A helical minibinder against a WbuC family cupin

A proline just past the end of a strand marked this site, in a surface that otherwise mixed aromatic, aliphatic and charged side chains. The target was a cupin fold metalloprotein of the WbuC family from Eubacteriales, possibly a single domain of the full protein.

Target sequence: MALQALYHDGEGYKPLVLTKEWQLAQLNTCESQYPENIKMLDQHDFTDETFTLVKGRAVLLTYDEKTKKGYLTVMQQGITYNVPQMVWHNIAMDQDTTVMITEGRDAHLKGFAQIPIPNEFYHSLQKKIETLWR

The starting design was a minibinder of 84 residues: SKTREELLELFEEAIEELKEFVEEYAKDKNNEEDSDTFEQVKEFYELVSSQYEEFKKAKDSPEVRRQARRQIRSIRLYLSFLRQ

The predicted pose of the binder on its target:
């Protein structure tokens, strides 16, 4: 039988389907993704990254370096959000949260850049996220 | 476009500018109130220093050079935020 049933029951990011071109992963809550611990933004230059909320609560962070504006998007269960390549981003997750991710092969290991969240965007970030997802 | 050797030089220059900022920040007593910013800058310096060491030992390739350009740009972008 060729069917694969795949699941990640641990913390953090785990690729479930790896192809030559793309991967599908499951991201479960881990300490680095709690609102109080989000300190960096990531950027991929070769792939979009989709986020689909399966359960729990999550807020997507995006930052436009041209306008110097940050955005917080409250995820809704079952909705897929696409972060286009070159967009600075991160995701804040509440406890017991699961998000499915698709992106280019090995994007979680290489082909990304990081910067600290700019001060204006970082100001009161934890409180803003927690207020938004109540 | 840029060779591995040119990228090594640019990467080292960007890290040195960030290091100088960290050292000047640590000496300025007026920055004591913003210890979170100092820790953020220090953590980023350690991160990009590690990325530079990985670049130095990586086998040269277009992909390795592209990644280095991205990391150098990230340092320059962050420096621009710090200098306002």
């Amino acid at each position: 039988m060729a069917l694969q049933a795949l699941y990640h029951d641990g913390e953090g990011y785990k690729p479930l389907v790896l192809t030559k071109e793309w991967q599908l992963a499951q991201l479960n809550t881990c300490e680095s993704q709690y609102p109080e611990n989000i300190k960096m933004l990531d950027q991929h230059d070769f792939t979009d990254e989709t986020f689909t909320l399966v359960k729990g609560r999550a807020v997507l962070l995006t930052y436009d370096e041209k306008t110097k504006k940050g955005y917080l998007t409250v995820m809704q269960q079952g909705i897929t959000y696409n972060v286009p390549q070159m967009v600075w981003h991160n995701i804040a997750m509440d406890q017991d949260t699961t998000v499915m991710i698709t992106e280019g092969r090995d994007a979680h290991l290489k082909g990304f850049a990081q910067i600290p969240i700019p001060n204006e965007f970082y100001h009161s970030l934890q409180k803003k996220i927690e207020t938004l997802w109540r | 476009s840029k060779t591995r050797e040119e990228l090594l030089e640019l990467f080292e220059e960007a890290i040195e500018e960030l290091k100088e900022f960290v050292e000047e920040y640590a000496k300025d007593k007026n920055n004591e109130e913003d210890s979170d910013t100092f820790e953020q800058v220090k953590e980023f310096y350690e991160l990009v220093s590690s990325q530079y060491e990985e670049f130095k030992k990586a086998k040269d390739s277009p992909e390795v050079r592209r990644q280095a350009r991205r990391q150098i740009r990230s340092i320059r972008l962050y420096l621009s935020f710090l200098r306002q």

The binder met the target with its third and fourth helices. All structures and outcomes here were computed, and experiments might show something different. Each candidate was compared with its parent, the best design up to that point.

The first candidate carried Y78R in helix 4, where the binder's Tyr78 had rested against the target's proline, Pro116. Its predicted grip was greatly loosened. No reliable bound arrangement emerged, possibly because a flexible, charged arginine could not replace an aromatic face against the proline ring.

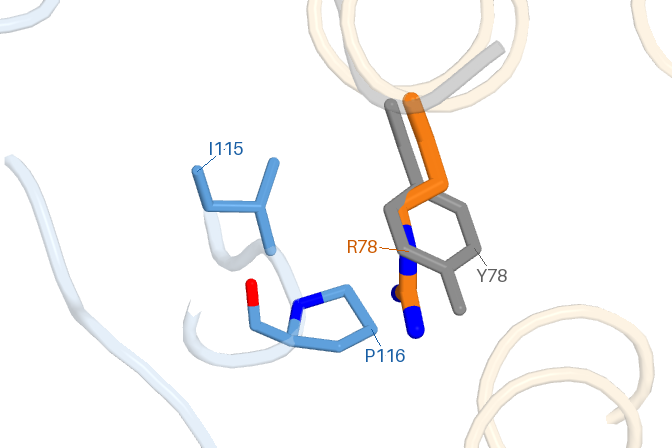
Y78R, with the candidate laid onto its parent's pose near target Ile115 and Pro116, showing the old side chain in gray, the new one in orange and target residues in blue. In every panel, a dashed line is a polar contact in that particular model; the description keeps to bonds found in a majority of the models.

R66L and R73N replaced helix 4 arginines that had formed salt bridges with the target's Asp45 and Glu65, respectively. Given this pair, the model expected essentially unaltered binding. Neither new residue kept a steady contact, and the binder's Arg70 lost its hydrogen bond to target Gln43 while settling against Gly111. The salt bridges seemed dispensable, perhaps because water competes well for exposed charges.

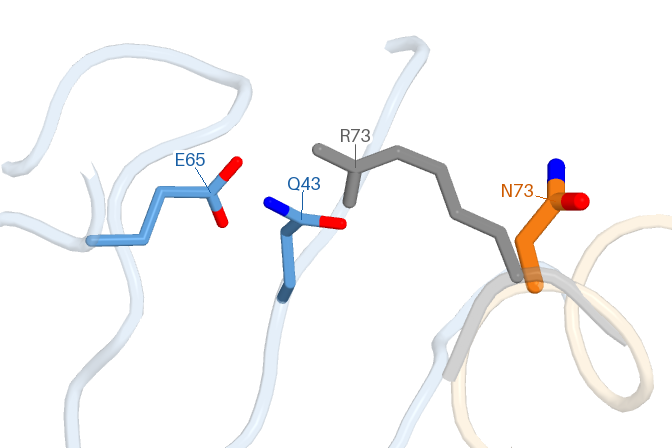
R73N beside target Gln43 and Glu65.

E63Q and L77G were tried together in helix 4, where Glu63 had paired with the target's Lys110 and Leu77 had lain against its Trp88. The prediction placed this candidate far below the parent. It had no dependable pose. Glycine removes the nonpolar side chain and tends to weaken a helix, making it a plausible cause, although neither substitution was tested alone.

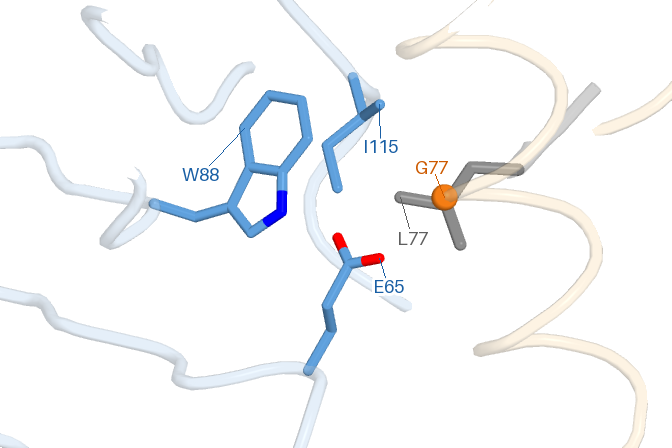
L77G near target Glu65, Trp88 and Ile115.

F11M altered helix 1 at a position with no lasting target contact. The modelled hold stayed about as it was. Met11 also remained off the interface, which probably explained the tolerance, though the binder's Arg70 picked up contacts with target Gly111 and Phe112.

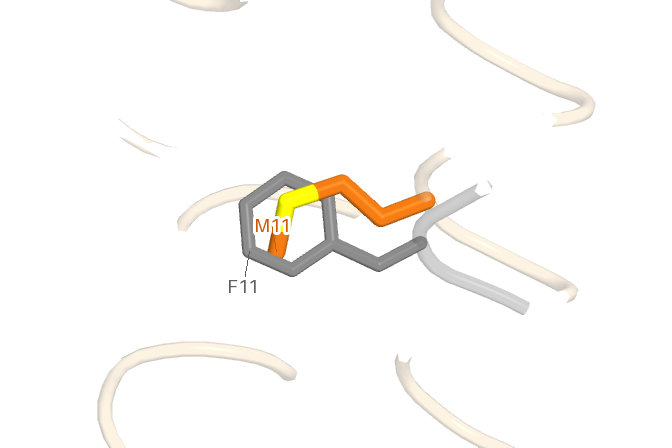
F11M, with no target residue close enough to be drawn.

E43Y changed a helix 3 glutamate that had only grazed the target's Lys39. The model expected much the same binding. The tyrosine reached target Met40, while the binder's Glu63 lost its salt bridge to Lys110. Position 43 appeared to lie at the rim, where extra contact bought little.

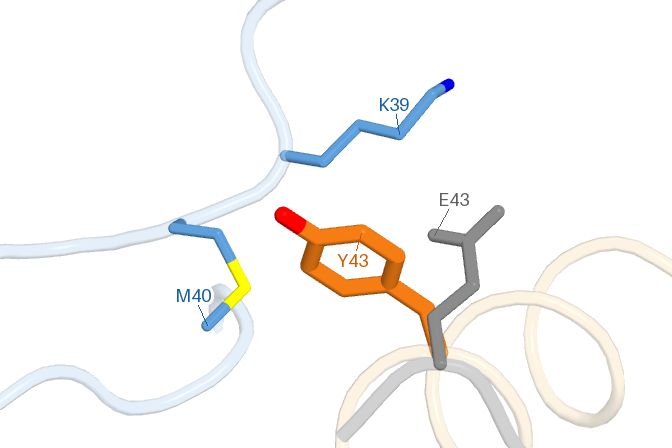
E43Y beside target Lys39 and Met40.

Q40Y replaced a helix 3 glutamine that had leaned on the target's Pro116. It fell below the parent in predicted binding. Tyr40 merely brushed target Ile38, Pro116, Ile117 and Tyr122; elsewhere the Glu63 salt bridge disappeared and the binder's Gln84 met target Lys68. The hydroxyl-bearing ring apparently failed to seat closely.

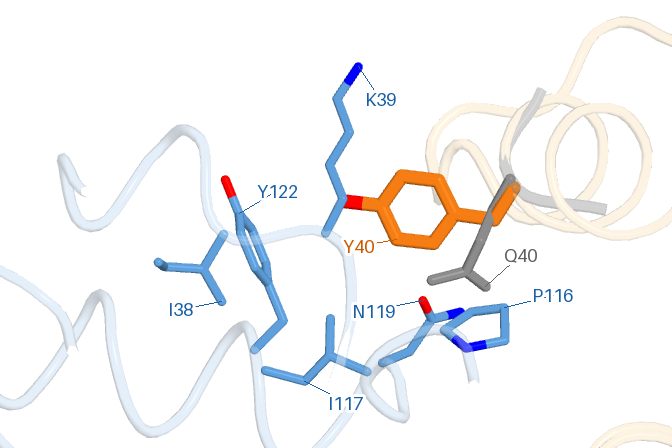
Q40Y among target Ile38, Pro116, Ile117 and Tyr122.

L47Y enlarged the helix 3 residue lying against the target's Gln114. The computed grip loosened. Tyr47 still touched Gln114, so the contacts did not explain the loss, though the ring may have been too bulky.

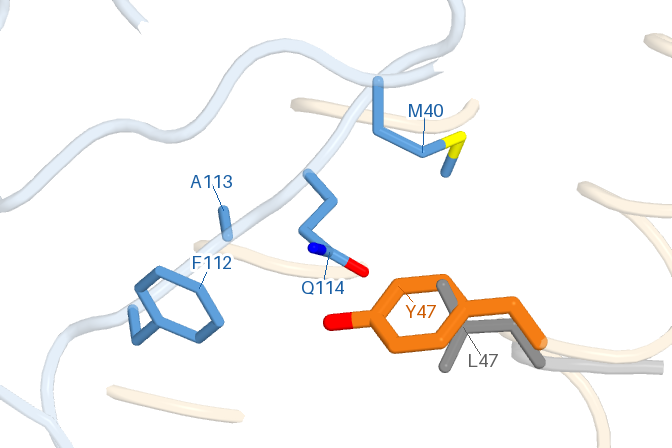
L47Y near target Met40 and Gln114.

F44L changed the helix 3 phenylalanine that had spanned the target's Met40 and Pro116. With this substitution, the model expected greatly diminished binding. Leu44 kept only Pro116, and the Glu63 salt bridge was lost. New contacts from the binder's Asp36 and Thr37 to target Tyr122 and Asn119 did not compensate. Leucine probably lacked the reach to fill this nonpolar patch.

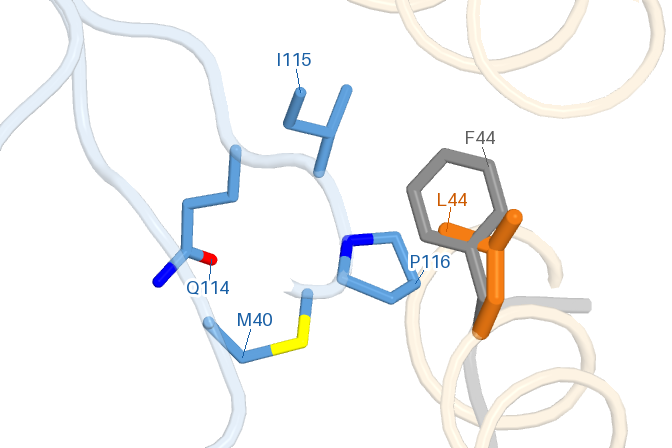
F44L near target Met40, Ile115 and Pro116.

R70L replaced a helix 4 arginine that had hydrogen-bonded to the target's Gln43 and lain along Asp45, forming a salt bridge with it. The prediction put this candidate far above the parent. Leu70 nestled against target Asp45, Met86, Phe112 and Ala113. The binder's Gln71 gained contact with Ala113 and a hydrogen bond to the Phe112 backbone, while the Glu63 salt bridge was lost. Despite the nearby aspartate, this recess was largely hydrophobic, and leucine likely filled it without the cost of burying a charge. The R70L design became the parent.

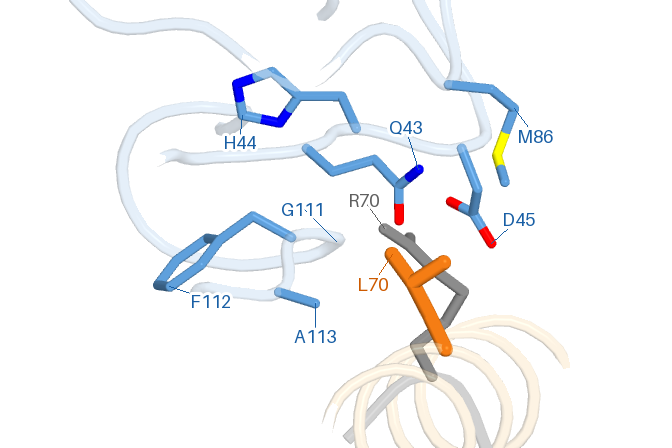
R70L among target Gln43, Asp45, Met86, Phe112 and Ala113.

Q40N shortened the binder's glutamine next to target Pro116. The predicted grip was about unchanged. Asn40 only skimmed Lys39 and Pro116, and the binder's Gln71 lost its contacts while its Tyr78 gained target Ile115. The glutamine had probably contributed little.

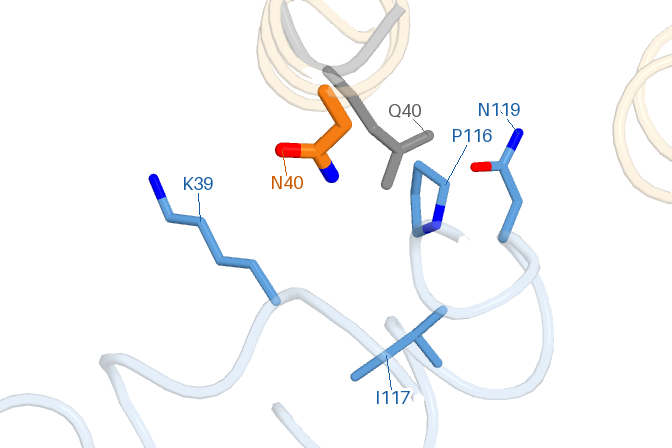
Q40N near target Lys39 and Pro116.

E43A and Q67E came together. The binder's Glu43 had lightly touched target Lys39, and its Gln67, in helix 4, had sat against Gly111 and hydrogen-bonded to the backbone of Gly111 and Phe112. The model expected little difference in binding. Ala43 made no steady contact, and Glu67 kept only the Gly111 interactions, suggesting that its bond to Phe112 was not needed.

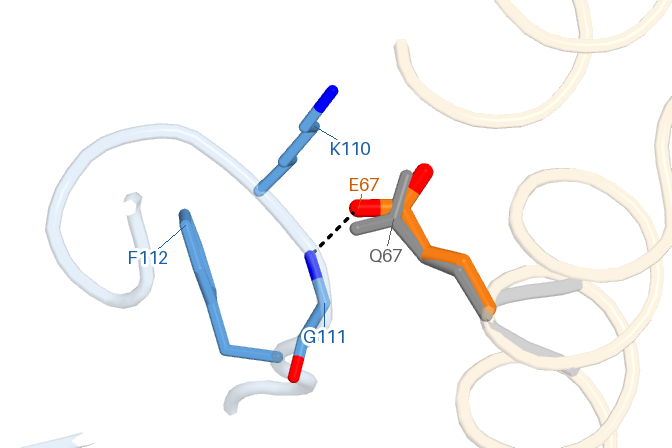
Q67E beside target Lys110, Gly111 and Phe112.

F44E and R66W replaced the binder's Phe44, which in this parent lay on target Ile115 and Pro116, and Arg66, the partner of target Asp45. The pair landed far below the parent in predicted binding. No credible pose was found. A carboxylate on a nonpolar patch was the likelier problem, since Arg66 had been replaced before without harm, but the tryptophan's bulk could have contributed.

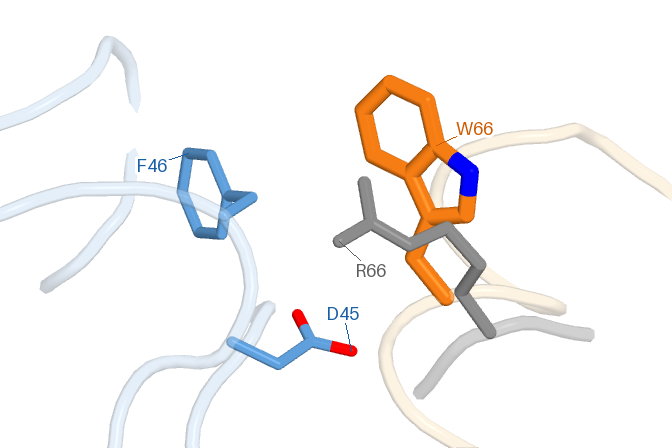
R66W near target Asp45 and Phe46.

Q67K and R73I altered the binder residues that had engaged the target's backbone at Gly111 and Phe112 and its Glu65 side chain, respectively. The modelled hold was greatly weakened. The binder found no trustworthy placement. Lys67 may have been repelled by target Lys110, or the β-branched isoleucine may have fitted poorly where asparagine had been tolerated; the effects could not be separated.

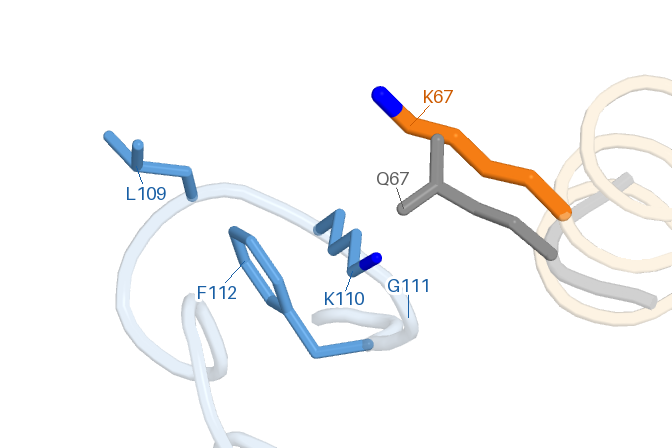
Q67K near target Lys110, Gly111 and Phe112.

E43P and L77V changed the binder's rim glutamate near target Lys39 and the leucine now resting on target Glu65 and Trp88. The model expected binding to stay about the same. Pro43 made no regular contact, and Val77 kept only Glu65. The binder's Leu47 and Gln71 lost their contacts, while its Gln40 bonded to target Asn119 and its Arg73 met Met86. These gains may have offset the losses, though tolerance of a helix-disrupting proline deserved caution.

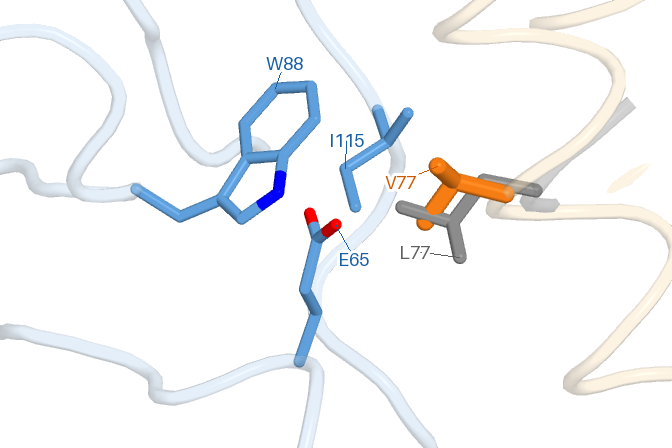
L77V near target Glu65, Trp88 and Ile115.

F44M and L77F exchanged the binder's hydrophobic residues over target Ile115 and Pro116 and over Glu65 and Trp88. The prediction left this candidate level with the parent. Met44 preserved the phenylalanine's contacts and Phe77 added target Tyr63 and Ile115, while the binder's Gln71 left Ala113. Methionine may have had the reach that leucine lacked, or the larger residue at 77 may have masked a loss.

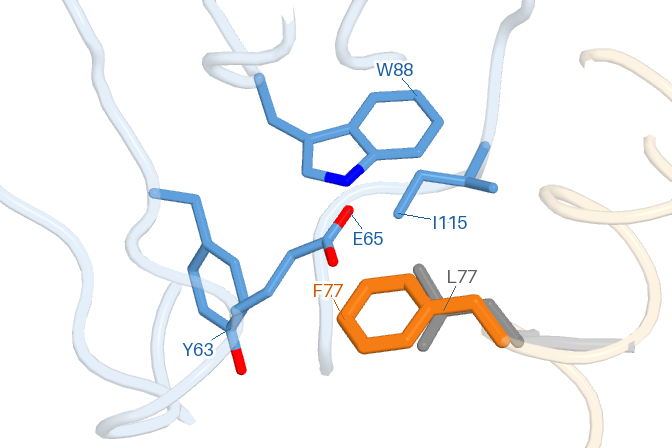
L77F among target Tyr63, Glu65, Trp88 and Ile115.

F44L and L47K altered helix 3 where it had covered the target's Ile115, Pro116 and Gln114. The predicted grip slackened. Leu44 again held only Pro116, and Lys47 moved to target Met40; the binder's Tyr78 gained Ile115 and its Gln71 lost Ala113. The result agreed with the earlier cost of F44L, leaving the lysine's share unknown.

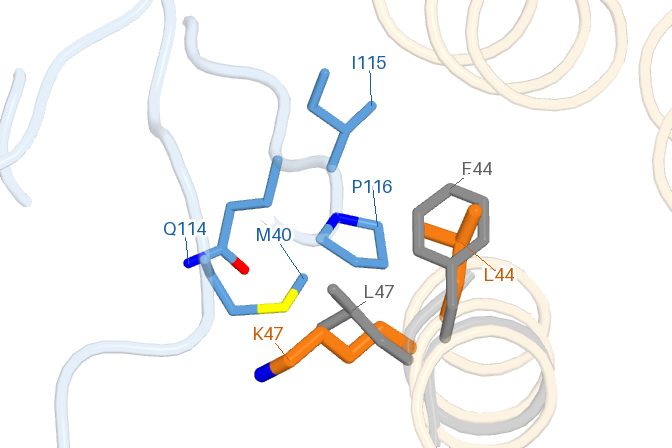
F44L and L47K near target Met40, Gln114, Ile115 and Pro116.

F44Q and L70I changed the binder's phenylalanine on target Ile115 and Pro116 and its leucine in the recess by Met86 and Phe112. Here the model expected much poorer binding. No convincing complex formed. A polar residue at 44 could have been enough to explain this, so the fit of isoleucine at 70 remained unsettled.

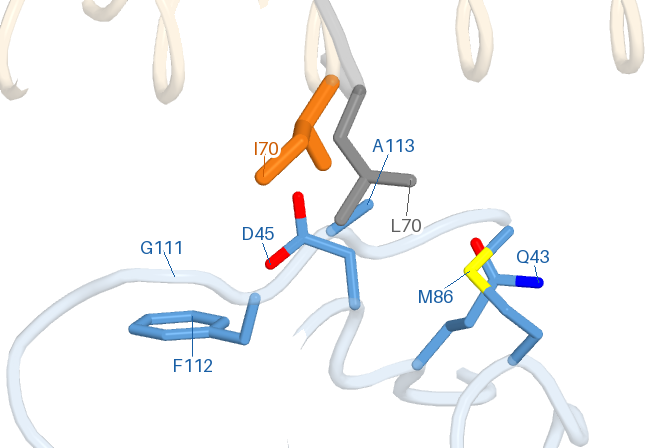
L70I among target Asp45, Met86, Phe112 and Ala113.

L47I and Q67S replaced the binder's contacts with target Gln114 and with the Gly111 to Phe112 backbone. In predicted binding, the candidate stood about even with the parent. Ile47 only glanced off target Met40 and Gln114, and Ser67 had no steady partner. Neither original contact therefore seemed essential.

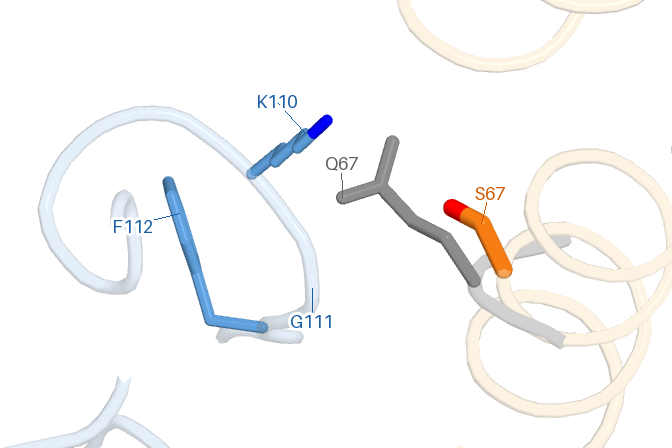
Q67S near target Lys110, Gly111 and Phe112.

Q40F and E43I changed the helix 3 residues that had lain on target Pro116 and grazed Lys39, respectively. The predicted grip tightened. Phe40 pressed against target Lys39, Pro116 and Tyr122, whereas Ile43 made no steady contact. This pointed to the phenylalanine, although the pair was never separated. Tyrosine at 40 had fared worse, perhaps because of its hydroxyl, but it had also been tried in a parent without Leu70. Both substitutions were kept.

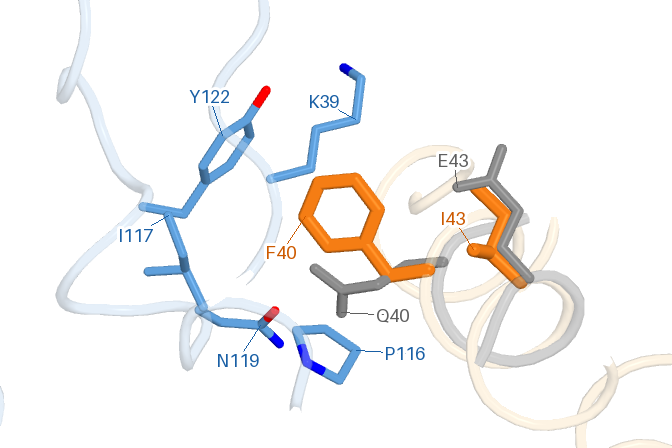
Q40F and E43I near target Lys39, Pro116 and Tyr122.

The best design overall thus carried Q40F, E43I and R70L. It was predicted to bind far better than the start, with a confidently modelled interface.

Final sequence: SKTREELLELFEEAIEELKEFVEEYAKDKNNEEDSDTFEFVKIFYELVSSQYEEFKKAKDSPEVRRQARLQIRSIRLYLSFLRQ

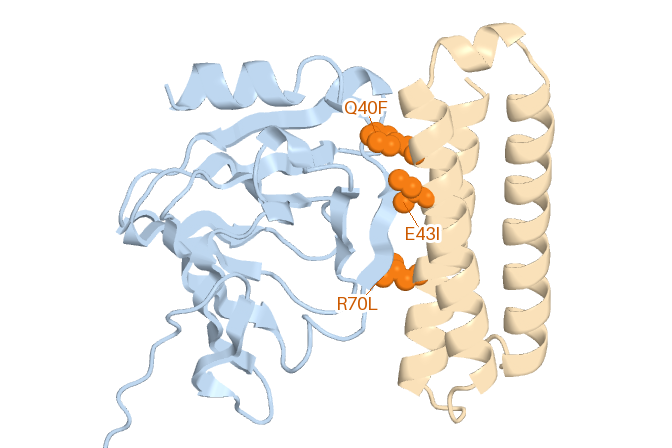
The whole final complex, with the target in pale blue, the binder in pale orange and the side chains that differ from the start as orange spheres.

Taken together, the predictions favored hydrophobic coverage of two parts of this target. The recess formed by its Met86, Phe112 and Ala113 preferred leucine to arginine at binder position 70. The surface around its Pro116 was best served by the binder's Phe44 and Tyr78, probably helped by Phe40, with Phe81 also touching target Tyr63 and Pro118 but never varied. Methionine was tolerated at 44 alongside Phe77. Position 77, near target Trp88, accepted nonpolar side chains from valine to phenylalanine, and 47 accepted leucine or isoleucine. Position 43 was permissive, and the polar contacts from 63, 66, 67 and 73 could each be lost in some design at little predicted cost.

The predictions argued against arginine at 78, leucine at 44, and tyrosine at 40 or 47. Less certainly, because they appeared only in pairs, they also disfavored polar or charged residues at 44, glycine at 77, and the combination of Lys67 with Ile73.